# Designing a minibinder against a cupin protein

The target was a cupin domain-containing protein from Enterobacteriaceae.

Target sequence: APGARTVFDAQQTMLVEPVFPWDEQLRFDMFAVTLAPGAQSDSTPHERGVTEHVVVIEGELELQTDGVWRRLGPGEGLKFAGDRPHAYRNATSLPVRFHSLIHYPSP

Starting binder sequence: MEEVRERLERLLDDLGLSRSVHHEFRVEEDEDGNLVFRARNRKTGKEAYLVIYLDDDGQLVVRDQNGEEYPMSSIEELMDFVRIFIFEFVQ

Folding the sequences together gives this model.
């Protein structure tokens, strides 16, 4: 079941589940992501104008934007440009859960 | 392999990604009957894919575009892998 699955296997250091599916009218999608201790996920460049919002639900997330790592705890969030390099990591000994909303510009 | 195709197509429908004007996700079949889960960013042309197949021992395996192979213990583990692939592609 979504949200109850925090067990990681040897090959996967992340769990991803949808919070909201792609919304054509509002042009976003939203995922719940859980990162294992020590895990890191790096972005690749997206189309110009993509904006991302992250809110931490549980644990502590480190988020790199513009070459700078920022630490976020439960209830804290960050809005950033998704069309530039960014990265998520868990530098703690416990899982971290966050929601990621990805918003796309009008054509 | 038929169940896997159905699960992948249902996943795309559930995520609304079959309707996306920004990304194209498709489940294809190659000449050998392997499934290819393909992603494309419609604006940038960025592409990625996974090949999903049964090996000679009947083991479910995912091979990424770099050639790295990941044996899957279940269809549920495969679906977890695909959800990560999707998130990594769109984030």
């Amino acid at each position: 079941a979504p949200g109850a699955r925090t067990v990681f296997d040897a090959q996967q250091t992340m769990l991803v589940e949808p919070v909201f599916p792609w919304d054509e009218q509002l042009r976003f999608d939203m995922f719940a992501v859980t990162l294992a201790p020590g895990a890191q996920s790096d972005s690749t460049p997206h189309e110009r104008g993509v904006t991302e919002h992250v809110v931490v639900i549980e644990g502590e997330l480190e988020l790199q934007t513009d070459g700078v790592w920022r630490r976020l705890g439960p209830g804290e969030g960050l809005k950033f440009a998704g069309d530039r390099p960014h990265a998520y990591r868990n530098a703690t000994s416990l899982p971290v859960r966050f929601h990621s909303l990805i918003h796309y510009p009008s054509p | 392999m038929e169940e896997v195709r159905e699960r992948l197509e249902r996943l795309l429908d559930d995520l609304g990604l079959s309707r996306s004007v920004h990304h194209e996700f498709r489940v294809e079949e190659d000449e050998d009957g392997n499934l290819v889960f393909r992603a494309r960013n419609r604006k940038t042309g960025k592409e990625a894919y996974l090949v999903i197949y049964l090996d000679d021992d009947g083991q479910l395996v995912v091979r990424d575009q770099n050639g790295e192979e990941y044996p899957m213990s279940s269809i549920e583990e495969l679906m977890d892998f695909v959800r990560i692939f999707i998130f990594e592609f769109v984030q």

All structures and outcomes here come from prediction, and no affinity was measured.

## The binder's loops and the target's Trp22

The first variant, L17P/V21L/M72Q, changed binder loop residues at the rim: Leu17 and Val21 grazed target Trp22, and Met72 grazed target Gln11 and Gln12. It ranked far worse than the starting design and could not be placed reliably on the target. Proline may have distorted its loop, but such faint contacts explained little.

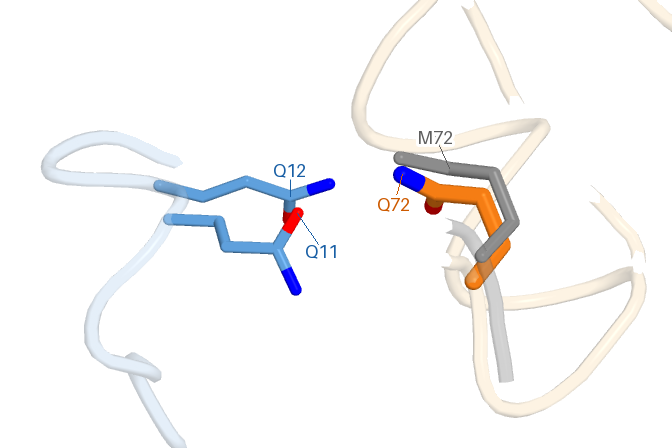
M72Q near target Gln11 and Gln12, with the old side chain gray, the new one orange and target residues blue. These views use one predicted model apiece and draw its polar contacts as dashes; some don't hold up in repeat predictions, and the text doesn't count them.

R19Y/S20Y replaced Arg19, which brushed target Trp22 and Glu24, and Ser20, which brushed Trp22. The variant scored below the starting design. Tyr20 packed on Trp22 while Tyr19 found no lasting partner, so extra aromatic surface here apparently offered little.

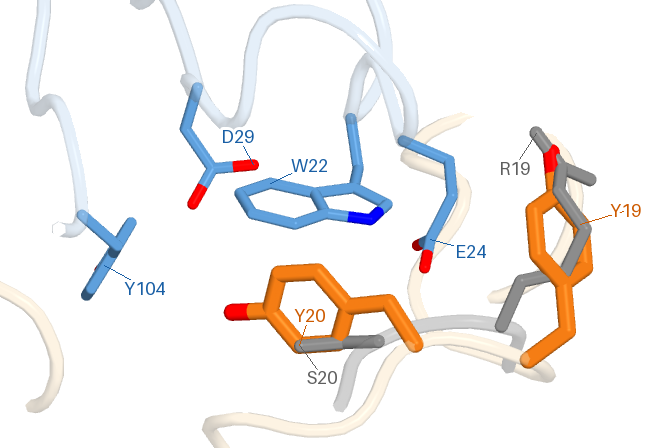
S20Y and R19Y near target Trp22 and Glu24.

R19K/Y70E/E88L changed Arg19 again, along with Tyr70, which lay against target Gln11, and Glu88, which hydrogen-bonded to target Ser41. It ranked about level with the starting design and was not kept. The binder sat differently, with Glu70 salt-bridged to target Arg5, Leu88 against target Phe8, Met14 and Val16, and Lys19 free. One set of contacts seemed to have been traded for another of similar worth.

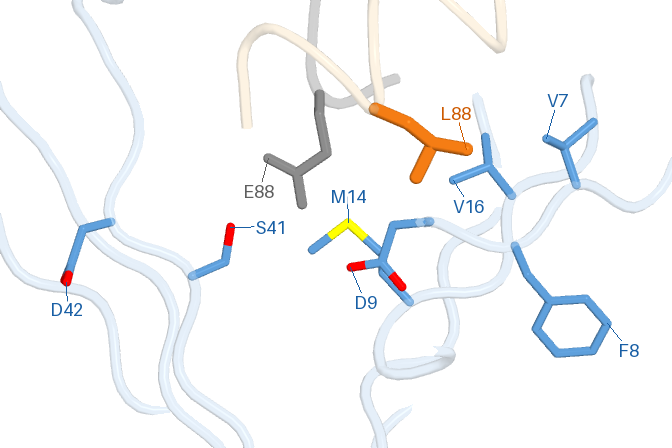
E88L among target Phe8, Met14, Val16 and Ser41.

## The second helix and the binder's C-terminus

In L15F/V21Y/F81H/F87K, the outgoing Leu15 had packed on target Pro18 and shared a backbone hydrogen bond with target Trp22. Val21 had skimmed Trp22, Phe81 had rested on target Gln12, and Phe87 had filled a patch formed by target Met14, Val16, Phe31, Val33, Tyr88 and Ser100. The edits were predicted to diminish binding greatly, and no dependable pose emerged. A charged lysine on that largely hydrophobic patch was a plausible cause, though not an isolated one.

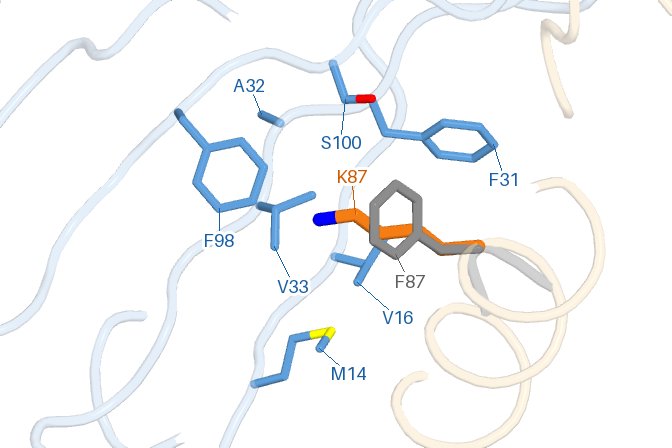
F87K, laid onto the earlier design's pose, near target Met14, Val16, Phe31 and Val33.

L15M/K46R/Q91H altered Leu15, on target Pro18; Lys46, hydrogen-bonded to target Thr44; and the terminal Gln91, hydrogen-bonded to target Ser41, Asp42, His46 and His86. This variant ranked far better and became the best design so far. Met15 added target Phe31 to its contacts, and Arg46 kept the bond to Thr44. His91 hydrogen-bonded to target Asp29 and Ser100 and packed on Phe31, Ser100, Leu101 and Ile102, while its backbone held His46, His86 and Tyr88. An imidazole ring can both pack and hydrogen-bond, which probably suited this mixed pocket, although the edits shared the credit.

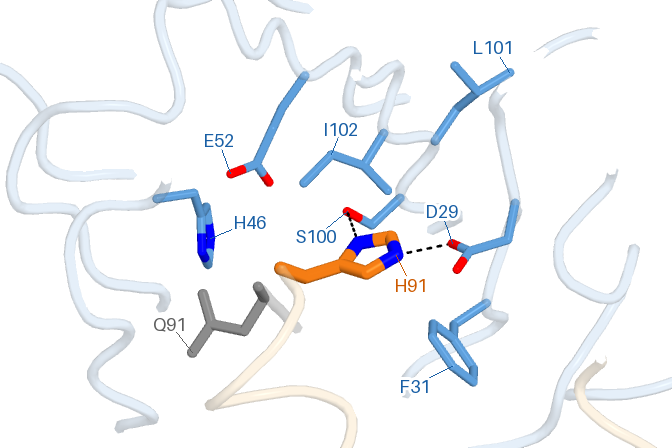
Q91H among target Asp29, Phe31, Ser100 and Ile102.

D80A/F87A removed Asp80, which paired with target Arg5 but lay near acidic Asp9 and Glu17, and Phe87, on the hydrophobic patch. The result scored far below the best design so far, with no trustworthy placement. Alanine presumably left the patch unfilled, and the lost salt bridge may have added to the cost.

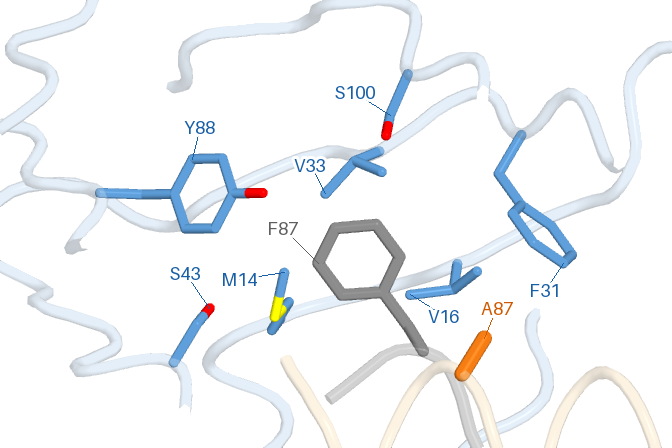
F87A near target Met14, Val16, Phe31 and Tyr88.

H22Y/F87H/H91Q changed Phe87 on the patch, His91 in the pocket, and His22, which packed on target Trp22 and Tyr104 and hydrogen-bonded to Glu47. It was expected to be a much weaker binder. Tyr22 reached target Arg27, Pro105 and Pro107, but His87 lost target Met14, Tyr88 and Ser100, and Gln91 lost target Asp29 and the Ser100 to Ile102 strand. Gains at the rim apparently could not repay losses in the center.

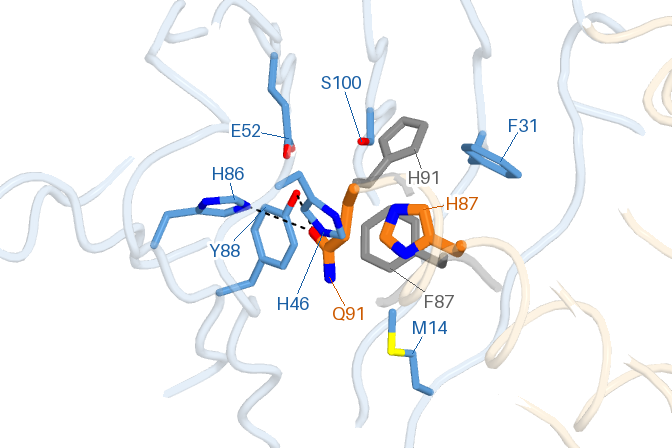
H91Q and F87H near target Met14, Phe31, His86 and Tyr88.

## Both helices against the target's strands

M15L/F81V replaced Met15, on target Pro18 and Phe31, and Phe81, on target Gln12. The pair was predicted to boost binding, and both edits were carried forward. Leu15 kept the methionine's contacts, while Val81 packed on target Phe8, perhaps a better match for a nonpolar side chain than glutamine had been.

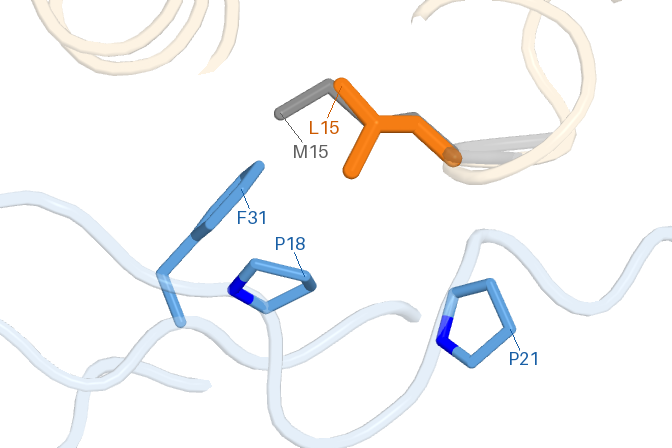
M15L beside target Pro18, Pro21 and Phe31.

L15F/S20Q/I84R changed Leu15, on those same partners; Ser20, at the edge of target Trp22 and Glu24; and Ile84, on target Met14 and Val16. It ranked worse than the best design so far. Phe15 preserved the leucine's contacts and Gln20 lay on Trp22. Arg84 hydrogen-bonded to target Thr13 and the Gln40 backbone but left Val16, suggesting that polar bonds were a poor exchange for nonpolar packing here.

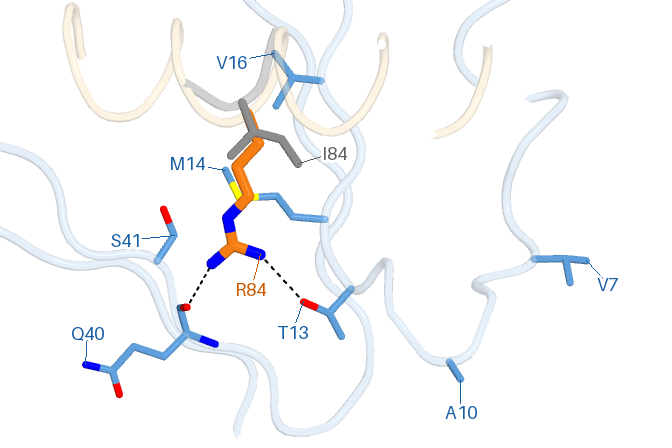
I84R near target Thr13, Met14, Val16 and Gln40.

V81Q/E88I swapped out Val81, on target Phe8, and Glu88, bonded to target Ser41. Binding was predicted to diminish sharply. The binder shifted, with Gln81 bonding to the backbone of target Arg5 and Val7, and Ile88 packing on target Phe8 and Val16. Both variants with a nonpolar residue at 88 had changed pose, so Glu88 may have helped to set the orientation.

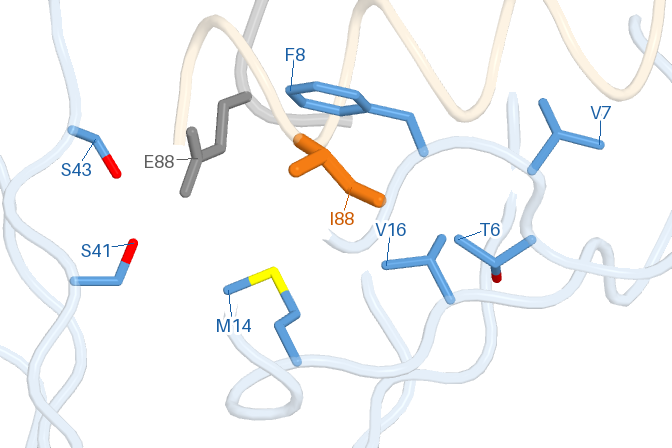
E88I near target Phe8, Val16 and Ser41.

K43E/E77D/R83L/V90L came next. Lys43 had touched target Glu47 and the Ser106 backbone, and Glu77 had rested on target Gln11. Arg83 had packed on target Val16 and bonded to its backbone, and Val90's backbone had bonded to target Tyr104. The variant scored above the best design so far and took its place. Glu43 packed on Glu47 and target Pro107, Asp77 only grazed target Arg5, Leu83 stayed on Val16, and Leu90 kept the backbone bond. Binder His22 gained bonds to target Arg27 and Glu47, and binder Arg46 to target His46. That polar network may have helped, but no single edit could be credited.

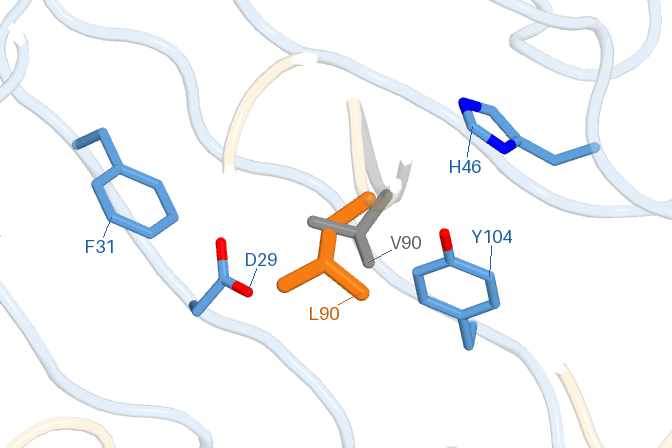
V90L near target Phe31, His46 and Tyr104.

## The hydrophobic patch and its surroundings

L15V/L17F/D77S/I84N changed Leu15 on target Pro18, Leu17 on target Trp22, Asp77 near target Arg5, and Ile84 on target Met14 and Val16. It ranked far worse. Val15 and Phe17 kept their partners, and Ser77 bonded to target Asp9 and Gln12. Asn84 bonded to the Met14 backbone but, like arginine before it, gave up Val16. That loss may have mattered, as may binder His22's departure from target Glu47 and Tyr104.

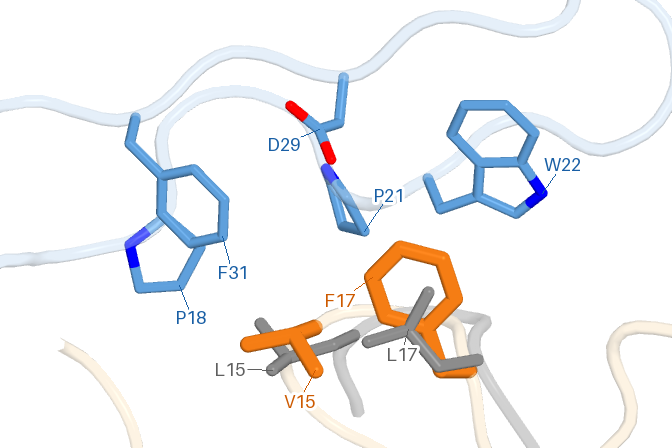
L15V and L17F near target Pro18, Trp22 and Phe31.

H22N/R46A/D80E/F87A replaced His22, bonded to target Arg27 and Glu47; Arg46, bonded to target His46; Asp80, which skimmed target Leu15; and Phe87 on the patch. A much weaker binder was expected, and the model found no convincing pose. This echoed the earlier alanine at 87, though the loss of polar partners could also have contributed.

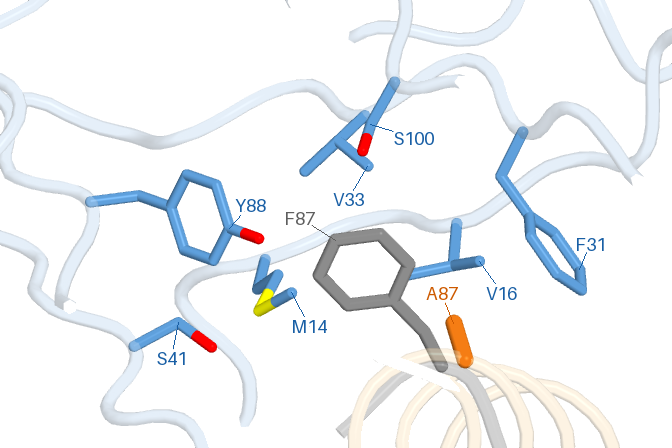
F87A, laid onto the earlier design's pose, near target Met14, Phe31 and Val33.

L15Y/F89Y put tyrosines in place of Leu15, on target Pro18, and Phe89, in faint contact with target His46 and Tyr104. It scored far below the best design so far. Tyr15 added target Phe31 and Tyr89's backbone bonded to His46. However, binder His22 left target Glu47 and Tyr104, and binder Arg46 lost its bond, so the added bulk may have displaced neighboring contacts.

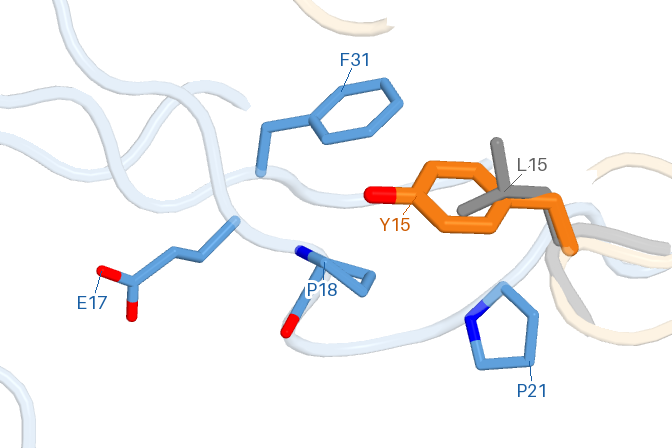
L15Y near target Glu17, Pro18 and Phe31.

R46Q/D80M/F87I changed Arg46, bonded to target His46, Asp80, at the edge of target Leu15, and Phe87 on the patch. The variant ranked far worse and had no reliable position on the target. Isoleucine is nonpolar too, which hinted that the patch needed a broad aromatic ring, although the other edits left this uncertain.

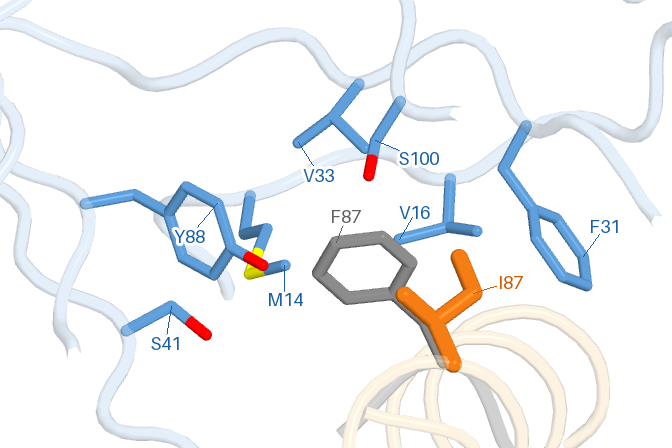
F87I, laid onto the earlier design's pose, near target Val16, Phe31 and Tyr88.

## The terminal pocket and the polar rim

S20E/N41H/I84F/H91Y altered Ser20, near target Trp22; Asn41, bonded to target Glu47; Ile84, on target Met14 and Val16; and His91 in the pocket. It was predicted to diminish binding substantially. Glu20 packed on Trp22 and Tyr91 kept most of the histidine's partners, but His41 lost the Glu47 bond and Phe84 lost Val16. The cost may therefore have arisen outside the pocket.

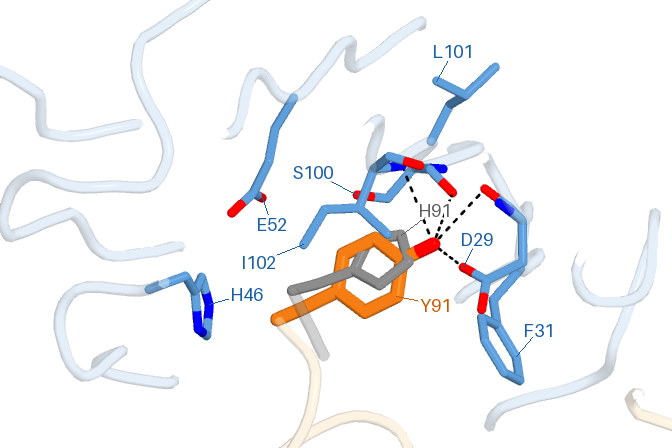
H91Y among target Asp29, Phe31, Ser100 and Ile102.

R46K/D77E/L83R/H91Q restored starting residues in place of Arg46 on target His46, Asp77 near target Arg5, Leu83 on target Val16, and His91 in the pocket. It scored far lower. Lys46 returned to target Thr44, Glu77 had no stable partner, and Arg83 stayed on Val16. Gln91 turned back toward target Ser41 and Asp42, leaving Asp29, Phe31 and Ile102, which was probably the main loss.

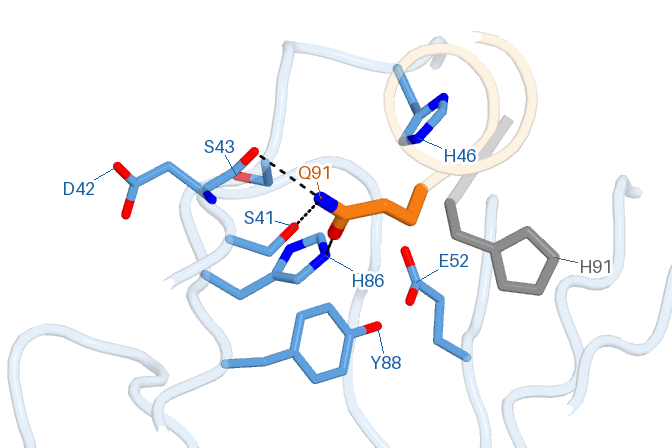
H91Q near target Ser41, Asp42, His86 and Tyr88.

H22W/L83W enlarged His22, which touched target Arg27, Glu47 and Tyr104, and Leu83, on target Val16. The variant was expected to be a far weaker binder. The new tryptophan at 22 lay on target Trp22, Glu24, Arg27 and Pro107, away from Glu47 and Tyr104, while Trp83 spread onto target Pro18 and Phe31. Broader contact seemingly could not replace the histidine's particular partners.

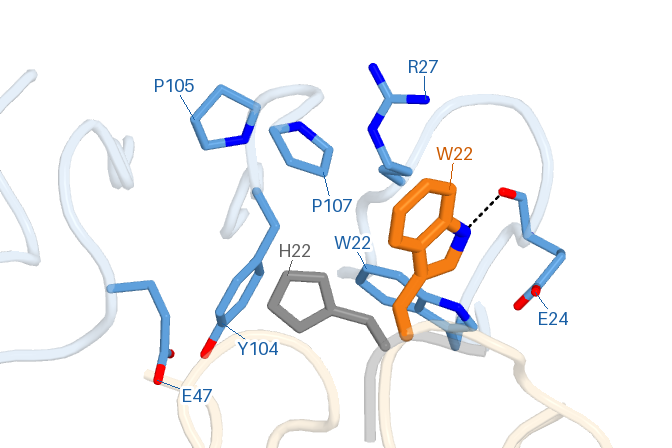
H22W near target Trp22, Glu24, Arg27 and Glu47.

Q65S/M72Q/L90I/H91N changed Gln65, which had no steady partner; Met72, which grazed target Gln11; Leu90, backbone-bonded to target Tyr104; and His91 in the pocket. It ranked far worse. Ser65 and Gln72 made little or no contact, and Ile90's backbone bonded to target His46 instead. Asn91 kept target Ser100 and Ile102 but lost Asp29, Phe31 and Leu101, probably because it was too small to span the pocket.

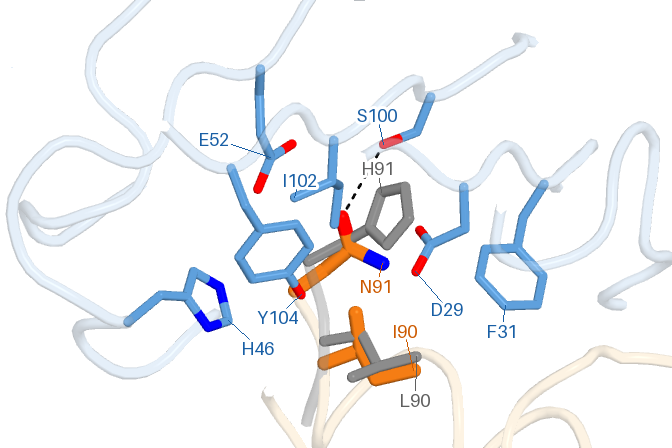
H91N and L90I near target Asp29, Phe31, Ser100 and Tyr104.

## What the target wants from a binder

The best design overall carried K43E/K46R/E77D/F81V/R83L/V90L/Q91H. It ranked far better than the starting design, and its interface was predicted with confidence.

Final binder sequence: MEEVRERLERLLDDLGLSRSVHHEFRVEEDEDGNLVFRARNRETGREAYLVIYLDDDGQLVVRDQNGEEYPMSSIEDLMDVVLIFIFEFLH

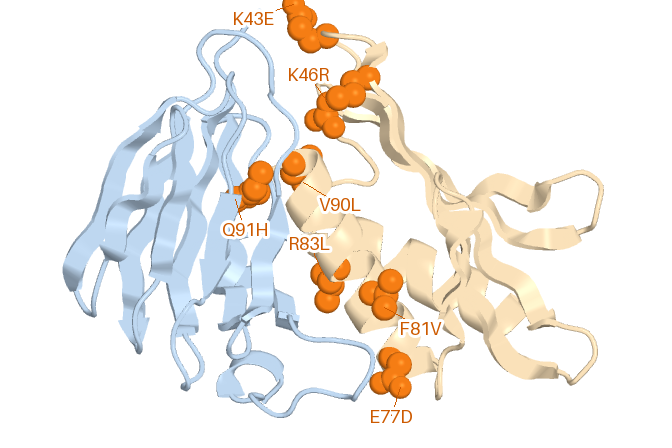
The final complex, with the target pale blue, the binder pale orange and side chains that differ from the start as orange spheres.

The predictions favored two central side chains: phenylalanine at binder position 87, covering the patch around target Met14, Val16 and Phe31, and histidine at 91, packing and hydrogen-bonding among target Asp29, Phe31, Ser100 and Ile102. Every variant that replaced either ranked far worse, although always alongside other edits.

Around these, the predictions favored medium-sized aliphatic residues: Leu15 on target Pro18, and Leu83 and Ile84 on target Val16. At the rim they favored hydrogen-bonding side chains, with binder His22 meeting target Arg27 and Glu47, Asn41 meeting target Glu47, Arg46 meeting target His46, and Glu88 meeting target Ser41.

The changes to avoid, on this computed evidence, were small or polar residues at 87, polar or aromatic residues at 84, nonpolar residues at 88 that accompanied a shift in pose, and larger rings at 15 or 22, which often touched more of the target without ranking better.